# Shaping a nanobody against a DUF3168 protein

The starting design is a 125-residue nanobody that sits against the strands and nearby loops of its target, a DUF3168 domain-containing protein, mostly through CDR2. Every structure and binding effect here is a computed best guess, and none has been measured.

Target: MTALTPAVATAVDALREHFAGKPVEVTPDGAGGAFVIVNDIEVGPSYTPSTTWLGFQVSAAYPSADVYPHYTGKLTRTDGQPHGPAIQQVDWQNRPAMQLSRRSNGWRAGIDNAALKAEKVITWLVTQ

Starting binder: QVQLQESGGGLVQAGGSLRLSCAASGGTVILYVMGWFRQAPGKEREFVAASNDPLGTLYYADSVRGRFTISRDNAKNTVYLEMNSLKPEDTAVYYCAAISNPYINPTDPKEYTFWGQGTQVTVSS

The two are predicted to dock like this:
Amino acid sequence: MTALTPAVATAVDALREHFAGKPVEVTPDGAGGAFVIVNDIEVGPSYTPSTTWLGFQVSAAYPSADVYPHYTGKLTRTDGQPHGPAIQQVDWQNRPAMQLSRRSNGWRAGIDNAALKAEKVITWLVTQ
Amino acid sequence: QVQLQESGGGLVQAGGSLRLSCAASGGTVILYVMGWFRQAPGKEREFVAASNDPLGTLYYADSVRGRFTISRDNAKNTVYLEMNSLKPEDTAVYYCAAISNPYINPTDPKEYTFWGQGTQVTVSS
């Protein structure tokens, strides 16, 4: 089993700090990266359920690689509309999930990071 | 040059099951996404299922979700499609597709680089 690269281990530490008070699950991906699940993410009254988990992979190529895509538990919009095209129903890591396809425009290694990206994706999801 | 070879097609009665296989050979690239499309006569090619191995993500068309299961054996560079509870509407030529980029839309056939020749599945009523 391949250990996390130093950059990925640092990103995991930063994620735990950014999301302090929320359970964070980390599983090595076997190639120097990690699968991360942040629990107890609030997505607000526009969805049922209004809280979920947020999952993603920090690959061994991080920080040069974007953190993309992200996943949540299955959510239903309270306005009754279908999800938009950036949201797909999937199975991720043996979980029923939604894929949130929010590729960064111009990922900047050493400036952009996994925690800030996760927060941007949550904000996007909440404002759909 | 990567080649994809499908097998396992055939004739089956409604309610029956089939298992398709697609073996990849002949290349040095890692095929991160492998999947299945199908095309019935007079219809456009449609997405069935895909596996994005590095992300650990499985994708299914709504019409097959719950009935079909995609799986992958990386040691053999082979993707499988287990098709259960088959319906006449599943009758089509099934195509295996693959690409070495995990950051694609797996439901869009234009995203895939490599394609198999197809295998016929016929479901009689």
């Amino acid at each position: 089993m391949t250990a996390l690269t130093p950059a990925v281990a640092t990103a995991v530490d930063a994620l735990r700090e950014h999301f302090a008070g929320k359970p964070v699950e980390v599983t090595p991906d076997g190639a120097g990266g990690a699968f991360v699940i942040v629990n107890d993410i609030e997505v607000g009254p526009s969805y049922t359920p209004s809280t979920t988990w947020l999952g993603f992979q920090v690959s061994a190529a991080y920080p040069s690689a974007d953190v993309y895509p992200h996943y949540t538990g299955k959510l239903t919009r309270t306005d009754g509309q279908p999800h938009g095209p950036a949201i797909q129903q999937v199975d991720w890591q043996n979980r029923p999930a939604m894929q949130l396809s929010r590729r960064s425009n111009g990922w900047r290694a050493g400036i952009d990071n996994a925690a800030l990206k996760a927060e941007k994706v949550i904000t996007w999801l909440v404002t759909q | 040059q990567v080649q994809l070879q499908e097998s396992g097609g055939g004739l089956v009665q409604a309610g029956g099951s089939l298992r398709l296989s697609c073996a990849a050979s002949g290349g040095t690239v890692i095929l991160y996404v492998m999947g299945w499309f199908r095309q019935a006569p007079g219809k456009e090619r449609e997405f069935v299922a895909a596996s994005n191995d590095p992300l650990g993500t499985l994708y299914y068309a709504d019409s097959v979700r719950g009935r079909f299961t995609i799986s992958r054996d990386n040691a053999k560079n082979t993707v499988y499609l287990e098709m259960n509870s088959l319906k006449p509407e599943d009758t089509a030529v099934y195509y295996c597709a693959a690409i070495s980029n995990p950051y694609i839309n797996p439901t869009d056939p234009k995203e895939y680089t490599f394609w198999g020749q197809g295998t016929q599945v016929t479901v009689s009523s």

Numbering runs sequentially along each chain, not by an antibody scheme.

In CDR2, binder G56 and L58 form backbone-to-backbone hydrogen bonds with target Q93 and D91, while the binder's L55, T57 and Y59 rest against the surrounding surface. Framework R65 reaches target Q89, and Y103 of CDR3 leans on target Y68. Each candidate is built on the best design so far, the template, and compared with it.

## The binder's interface tyrosines

Binder Y59 lies against target V90 and Q99 and hydrogen-bonds to Q99. How does Y59→R rate as a change to binding?

Result: Most likely very harmful, by the prediction. The candidate has no reliable placement on the target. A flexible, charged arginine is probably a poor substitute for a flat ring over nonpolar V90.

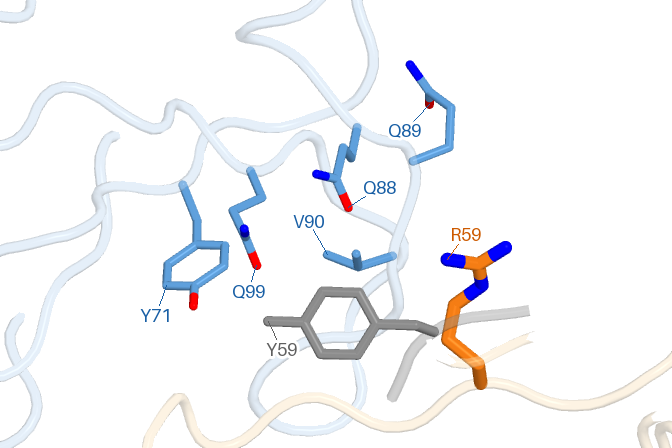
Y59→R near target V90 and Q99, with the old side chain gray, the new one orange and target residues blue. Throughout, dashed lines are the polar contacts of just the one model drawn; only those that persist from model to model count as bonds in the text.

Binder Y103 touches target Y68 and makes a backbone hydrogen bond to the target's R103. What does Y103→K do to affinity?

Result: It raises predicted affinity, and this candidate becomes the template. K103 has no lasting target contact, but binder I104 now settles on target Y68 and P69 and bonds through its backbone to Q99. Binder Y59 stops packing on Q99. Removing the ring may let the neighbouring isoleucine take up a better position.

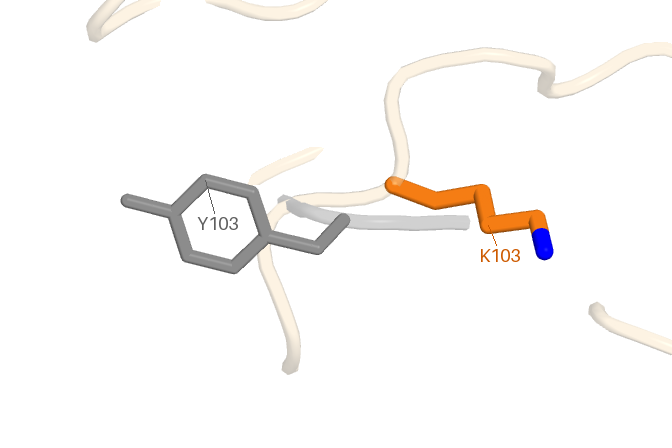
Y103→K, with the old binder laid onto the new pose and no target residue near enough to draw.

## The rim of the interface

Binder P54 only grazes target F35 and Q57. Say we build in P54→F: gain, loss or no real change?

Result: A large predicted loss, with no dependable bound pose. Proline restricts the backbone, so it may be shaping CDR2 even while touching little.

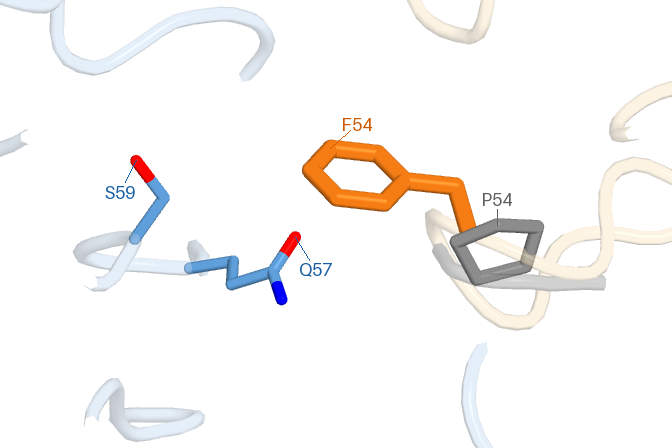
P54→F beside target Q57 and S59.

Binder T107 just brushes target Q88. Will the target be held less tightly after T107→R?

Result: No, about equally tightly in the model, so the template stays. R107 hydrogen-bonds to target Q88 and the backbone of Q89, and the backbone of binder I104 also bonds to Q88. These bonds may only repay the cost of ordering a long side chain and displacing water.

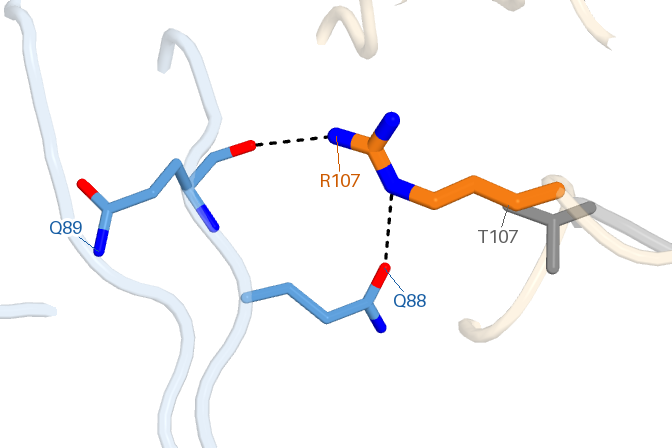
T107→R beside target Q88 and Q89.

## CDR2 along the target strand

Binder G56 pairs with the backbone of target Q93, while Y59 now rests on target Q88 and V90 and bonds to Q99. What is the verdict on G56→R + Y59→T: help, hindrance or neither?

Result: A major hindrance to predicted binding. No convincing complex emerges. Arginine could crowd the glycine's spot and threonine could leave V90 uncovered, but the effects cannot be separated.

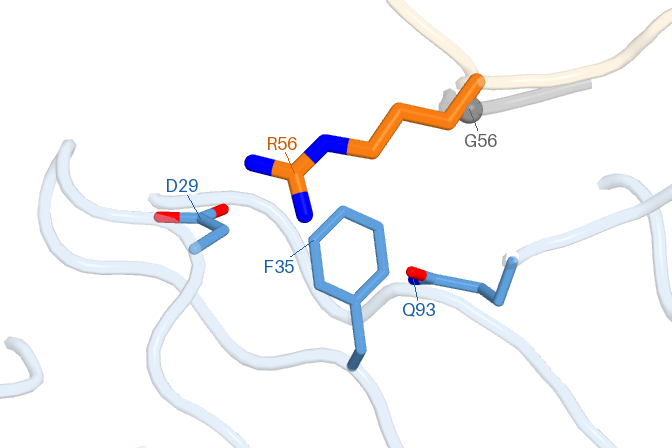
G56→R with target D29, F35 and Q93.

Binder L58 pairs with the backbone of target D91 and also packs against that residue. Which way does binding move with L58→F?

Result: Sharply downward in the prediction. F58 keeps the backbone pairing but loses the packing. Binder L55 and G56 lose their backbone bonds to target Q93, although Y59 regains packing on target Q99. The bulkier ring may nudge the loop out of alignment.

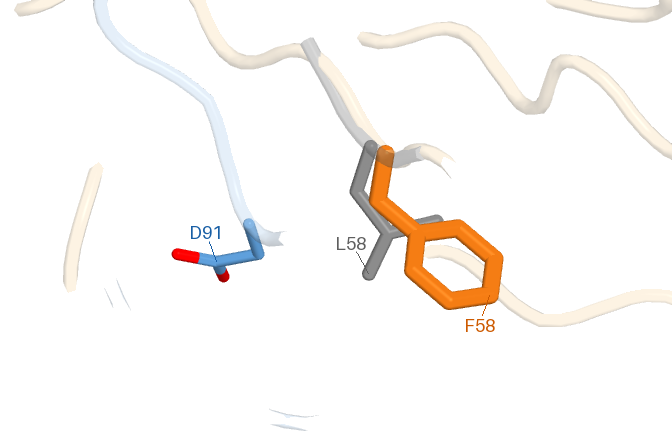
L58→F next to target D91.

Back at binder Y59, the side chain covers target Q88 and V90 and bonds to Q99. How should we rate Y59→S?

Result: Very harmful to expected binding, leaving no trustworthy pose. Serine keeps a hydroxyl but lacks the ring's reach and surface. Together with the arginine result, this suggests that hydrogen-bonding ability alone is not enough here.

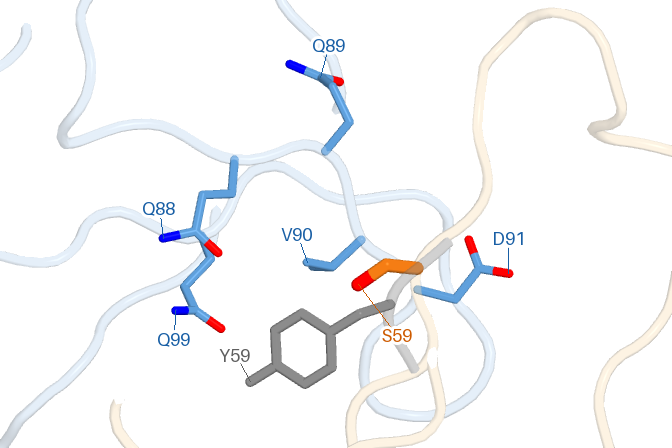
Y59→S with target Q88, V90 and Q99.

Binder T57 nestles against target Y71 and V90 and hydrogen-bonds to Y71. What happens to affinity with T57→Y?

Result: Computed affinity drops steeply, and the binder finds no clear seat. Threonine offers a hydroxyl and a methyl close to the backbone, in a space probably too tight for tyrosine.

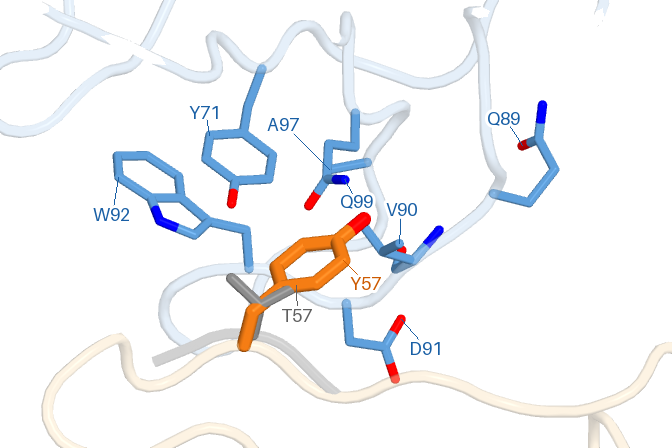
T57→Y laid onto the template's pose, among target Y71, V90 and W92.

Binder P54, in faint contact with target F35 and Q57, next receives a more polar ring. Suppose we make P54→Y: does binding gain, lose or hold?

Result: It loses heavily in the prediction, with no settled pose. Tyrosine fares like phenylalanine, which fits a need for either proline's rigidity or its small size.

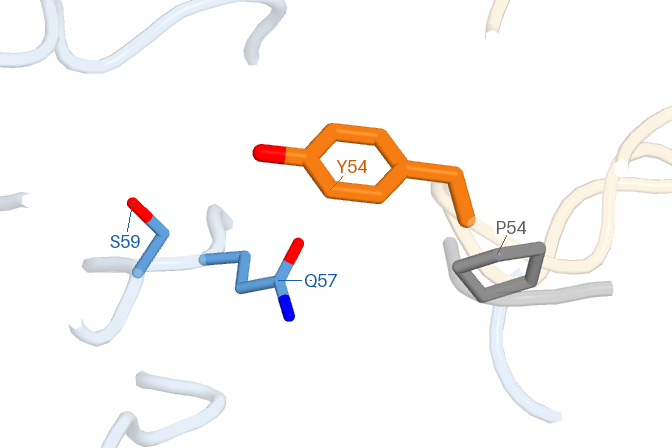
P54→Y laid onto the template's pose, near target Q57 and S59.

Binder L58 pairs with and rests on target D91, while Y59 meets target Q88, V90 and Q99. Is the target bound less tightly after L58→Y + Y59→L?

Result: Yes, far less tightly as modelled, and the placement becomes uncertain. The swap adds a ring at 58 and removes one at 59. Both kinds of change have fared badly alone, so either could be responsible.

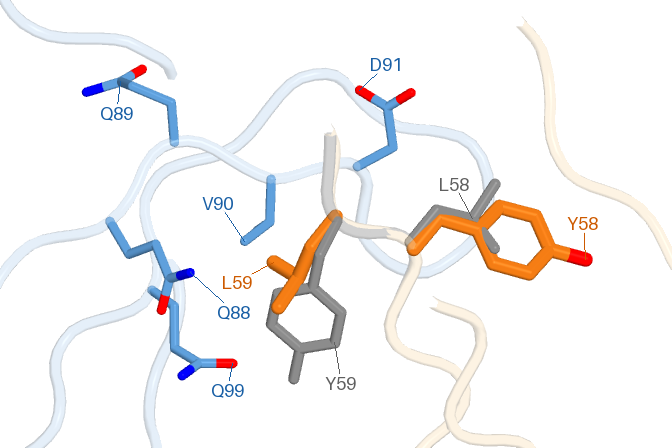
L58→Y + Y59→L laid onto the template's pose, by target V90, D91 and Q99.

## CDR3 around target Y68 and Q88

Binder I104 sits on target Y68 and P69 with a backbone bond to Q99, and binder N105 skims target Q88. Is I104→L + N105→D a help, a hindrance or neither?

Result: A strong hindrance, the prediction says, with no well-defined complex. Leucine branches differently and may fit the patch less well, while aspartate adds a charge at the interface. Neither can be blamed individually.

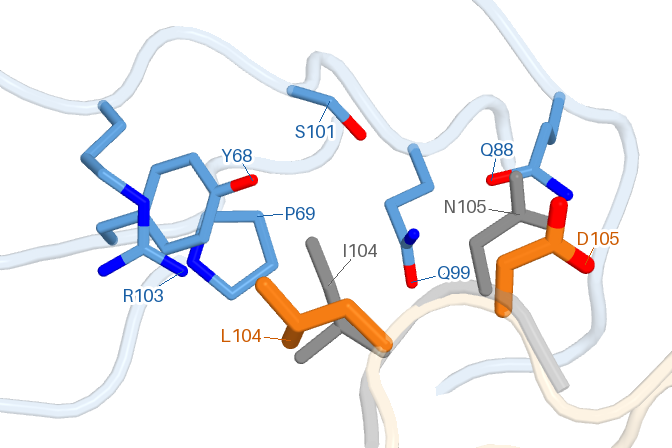
I104→L + N105→D with target Y68, P69, Q88 and Q99.

Binder N101 makes no consistent target contact, and T107 lightly touches target Q88. In which direction does N101→D + T107→R take binding?

Result: Upward, as computed, and both mutations enter the template. R107 hydrogen-bonds to target Q88, binder Y59 packs on target Q99 again, and D101 has no steady partner on the target. Since T107→R alone changes little, D101 appears to matter, by itself or together with the arginine. It might steady CDR3 through charge interactions, but the contacts do not establish that.

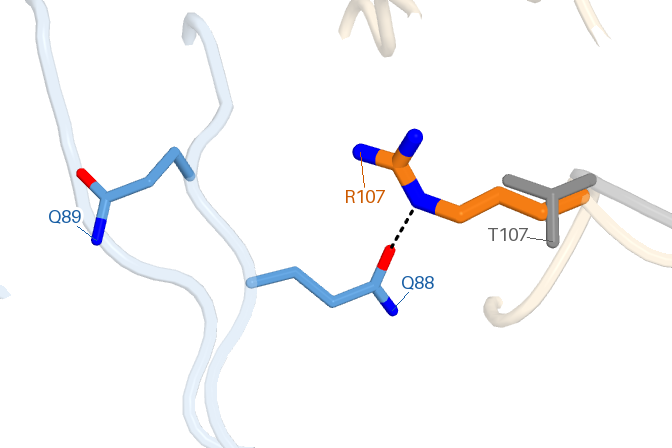
T107→R with target Q88 and Q89.

Binder K103 still has no regular contact with the target. How does restoring the tyrosine, K103→Y, rate?

Result: Most likely very harmful to modelled binding. The tyrosine recovers its contacts with target Y68 and R103, and binder P54 gains a backbone bond to target Q57. However, binder I104 leaves target Y68 and P69, and binder L55 loses its bond to target Q93. This supports the idea that the tyrosine and I104 compete for the same patch.

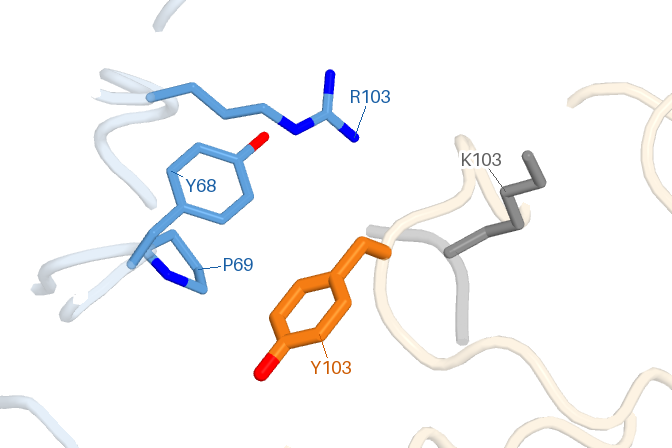
K103→Y beside target Y68, P69 and R103.

## CDR1 and the CDR2 turn

Binder P54 remains at the fringe of target F35 and Q57. Say we put P54→F into the updated template: gain, loss or little change?

Result: A large computed loss, again without a credible pose. The CDR3 mutations do not make the ring tolerable, which points to a problem local to CDR2.

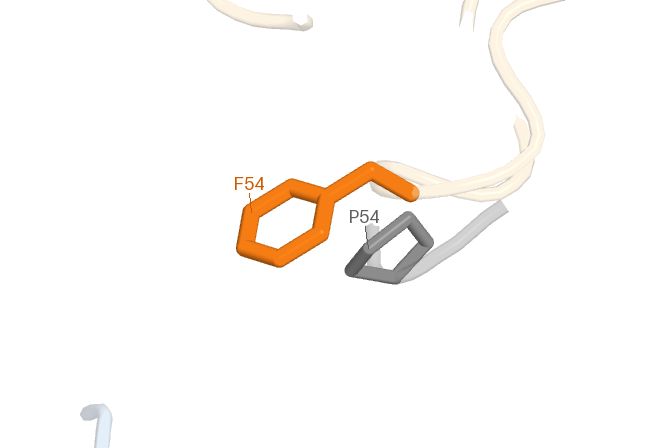
P54→F, with no target residue close enough to show.

Binder I30, in CDR1, has no persistent contact with the target. Will I30→K loosen the binder's hold?

Result: Yes, the predicted hold is much weaker. K30 has no stable target contact either, and the interface contacts do not explain the drop.

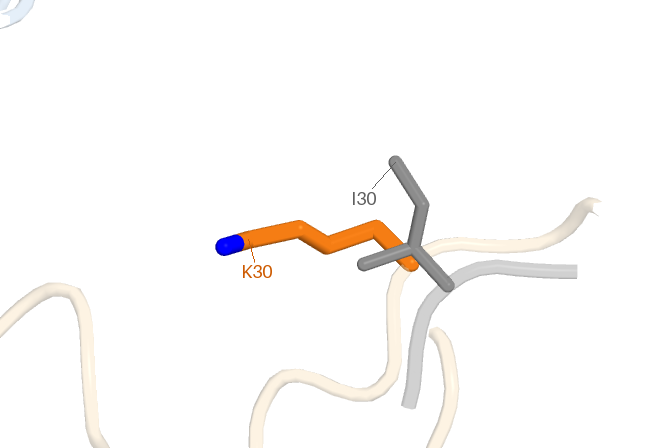
I30→K, with no target residue within drawing range.

Binder L55 rests on target P69 and bonds through its backbone to W92 and Q93, while binder G56 pairs with Q93. What is the verdict on L55→F + G56→S?

Result: A hindrance to predicted binding, though milder than the other losses. S56 keeps the backbone pairing, adds a hydrogen bond to target Q93 and packs against F35 and Q93. F55 keeps the bond to target W92 but loses P69 and Q93. The losses at 55 may outweigh the additions at 56, but neither mutation is tested alone.

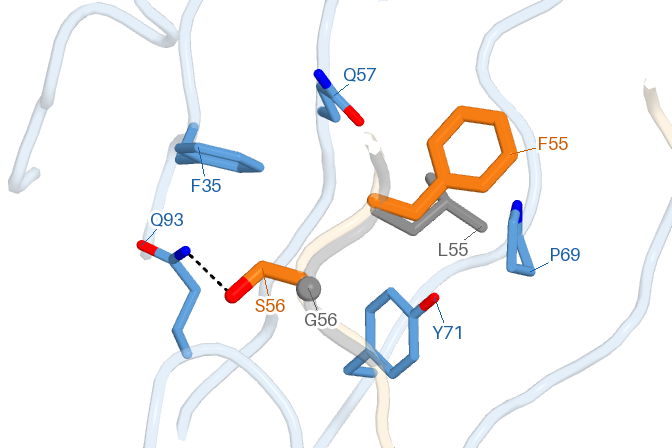
L55→F + G56→S with target F35, P69 and Q93.

Binder D53 sits just before the proline and does not steadily touch the target. Where does binding go with D53→S?

Result: Far downward in the model. S53 likewise has no firm target contact, yet binder I104 loses its backbone bond to target Q99 and its packing on S101. The aspartate may help hold the binder's loops in position relative to each other.

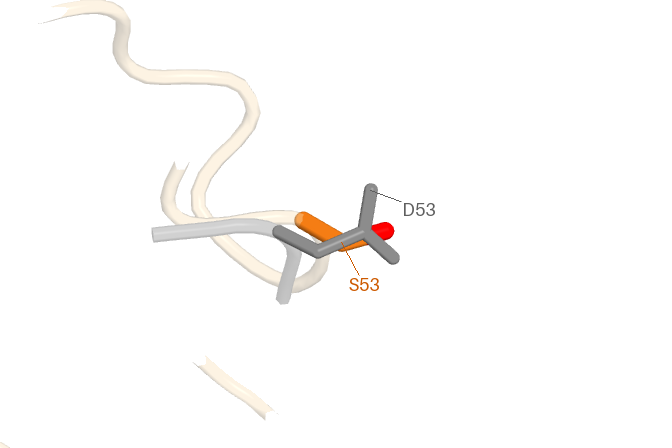
D53→S, with no target residue near enough to appear.

## The whole interface

The best design carries N101→D + Y103→K + T107→R. Its predicted binding is far better than that of the starting design, and its modelled interface is moderately confident.

Final binder: QVQLQESGGGLVQAGGSLRLSCAASGGTVILYVMGWFRQAPGKEREFVAASNDPLGTLYYADSVRGRFTISRDNAKNTVYLEMNSLKPEDTAVYYCAAISDPKINPRDPKEYTFWGQGTQVTVSS

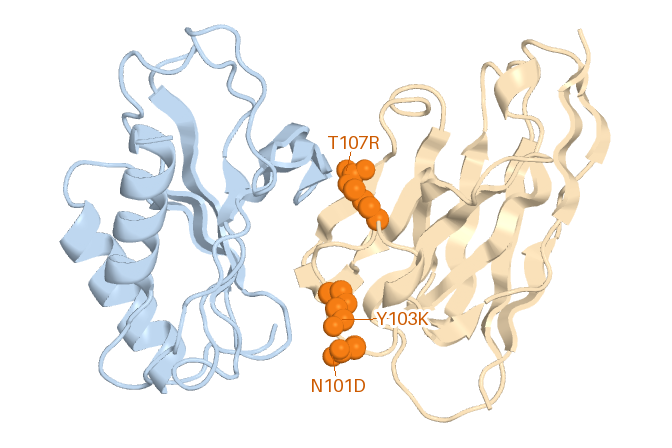
The final complex, with the target pale blue, the binder pale orange and side chains that differ from the start as orange spheres.

The predictions favor a binder whose CDR2 backbone lies along target D91 to Q93. That means keeping leucine at 55 against target P69, glycine at 56, a compact threonine at 57 beside target Y71, leucine at 58, and a tyrosine ring at 59 over target V90 and Q99. Framework R65 still contacts target Q89, near the like charge of K74, but no alternative is tested.

In CDR3, they favor isoleucine at 104 on target Y68, P69, Q99 and S101, with lysine at 103 apparently leaving it room. Arginine at 107 reaches target Q88 and is favored together with aspartate at 101.

They disfavor aromatic rings at binder positions 54, 57 and 58, tyrosine at 103, and removing the ring at 59. They also favor keeping binder I30, D53 and P54, which touch the target little or not at all, yet lose much predicted binding with every replacement tried.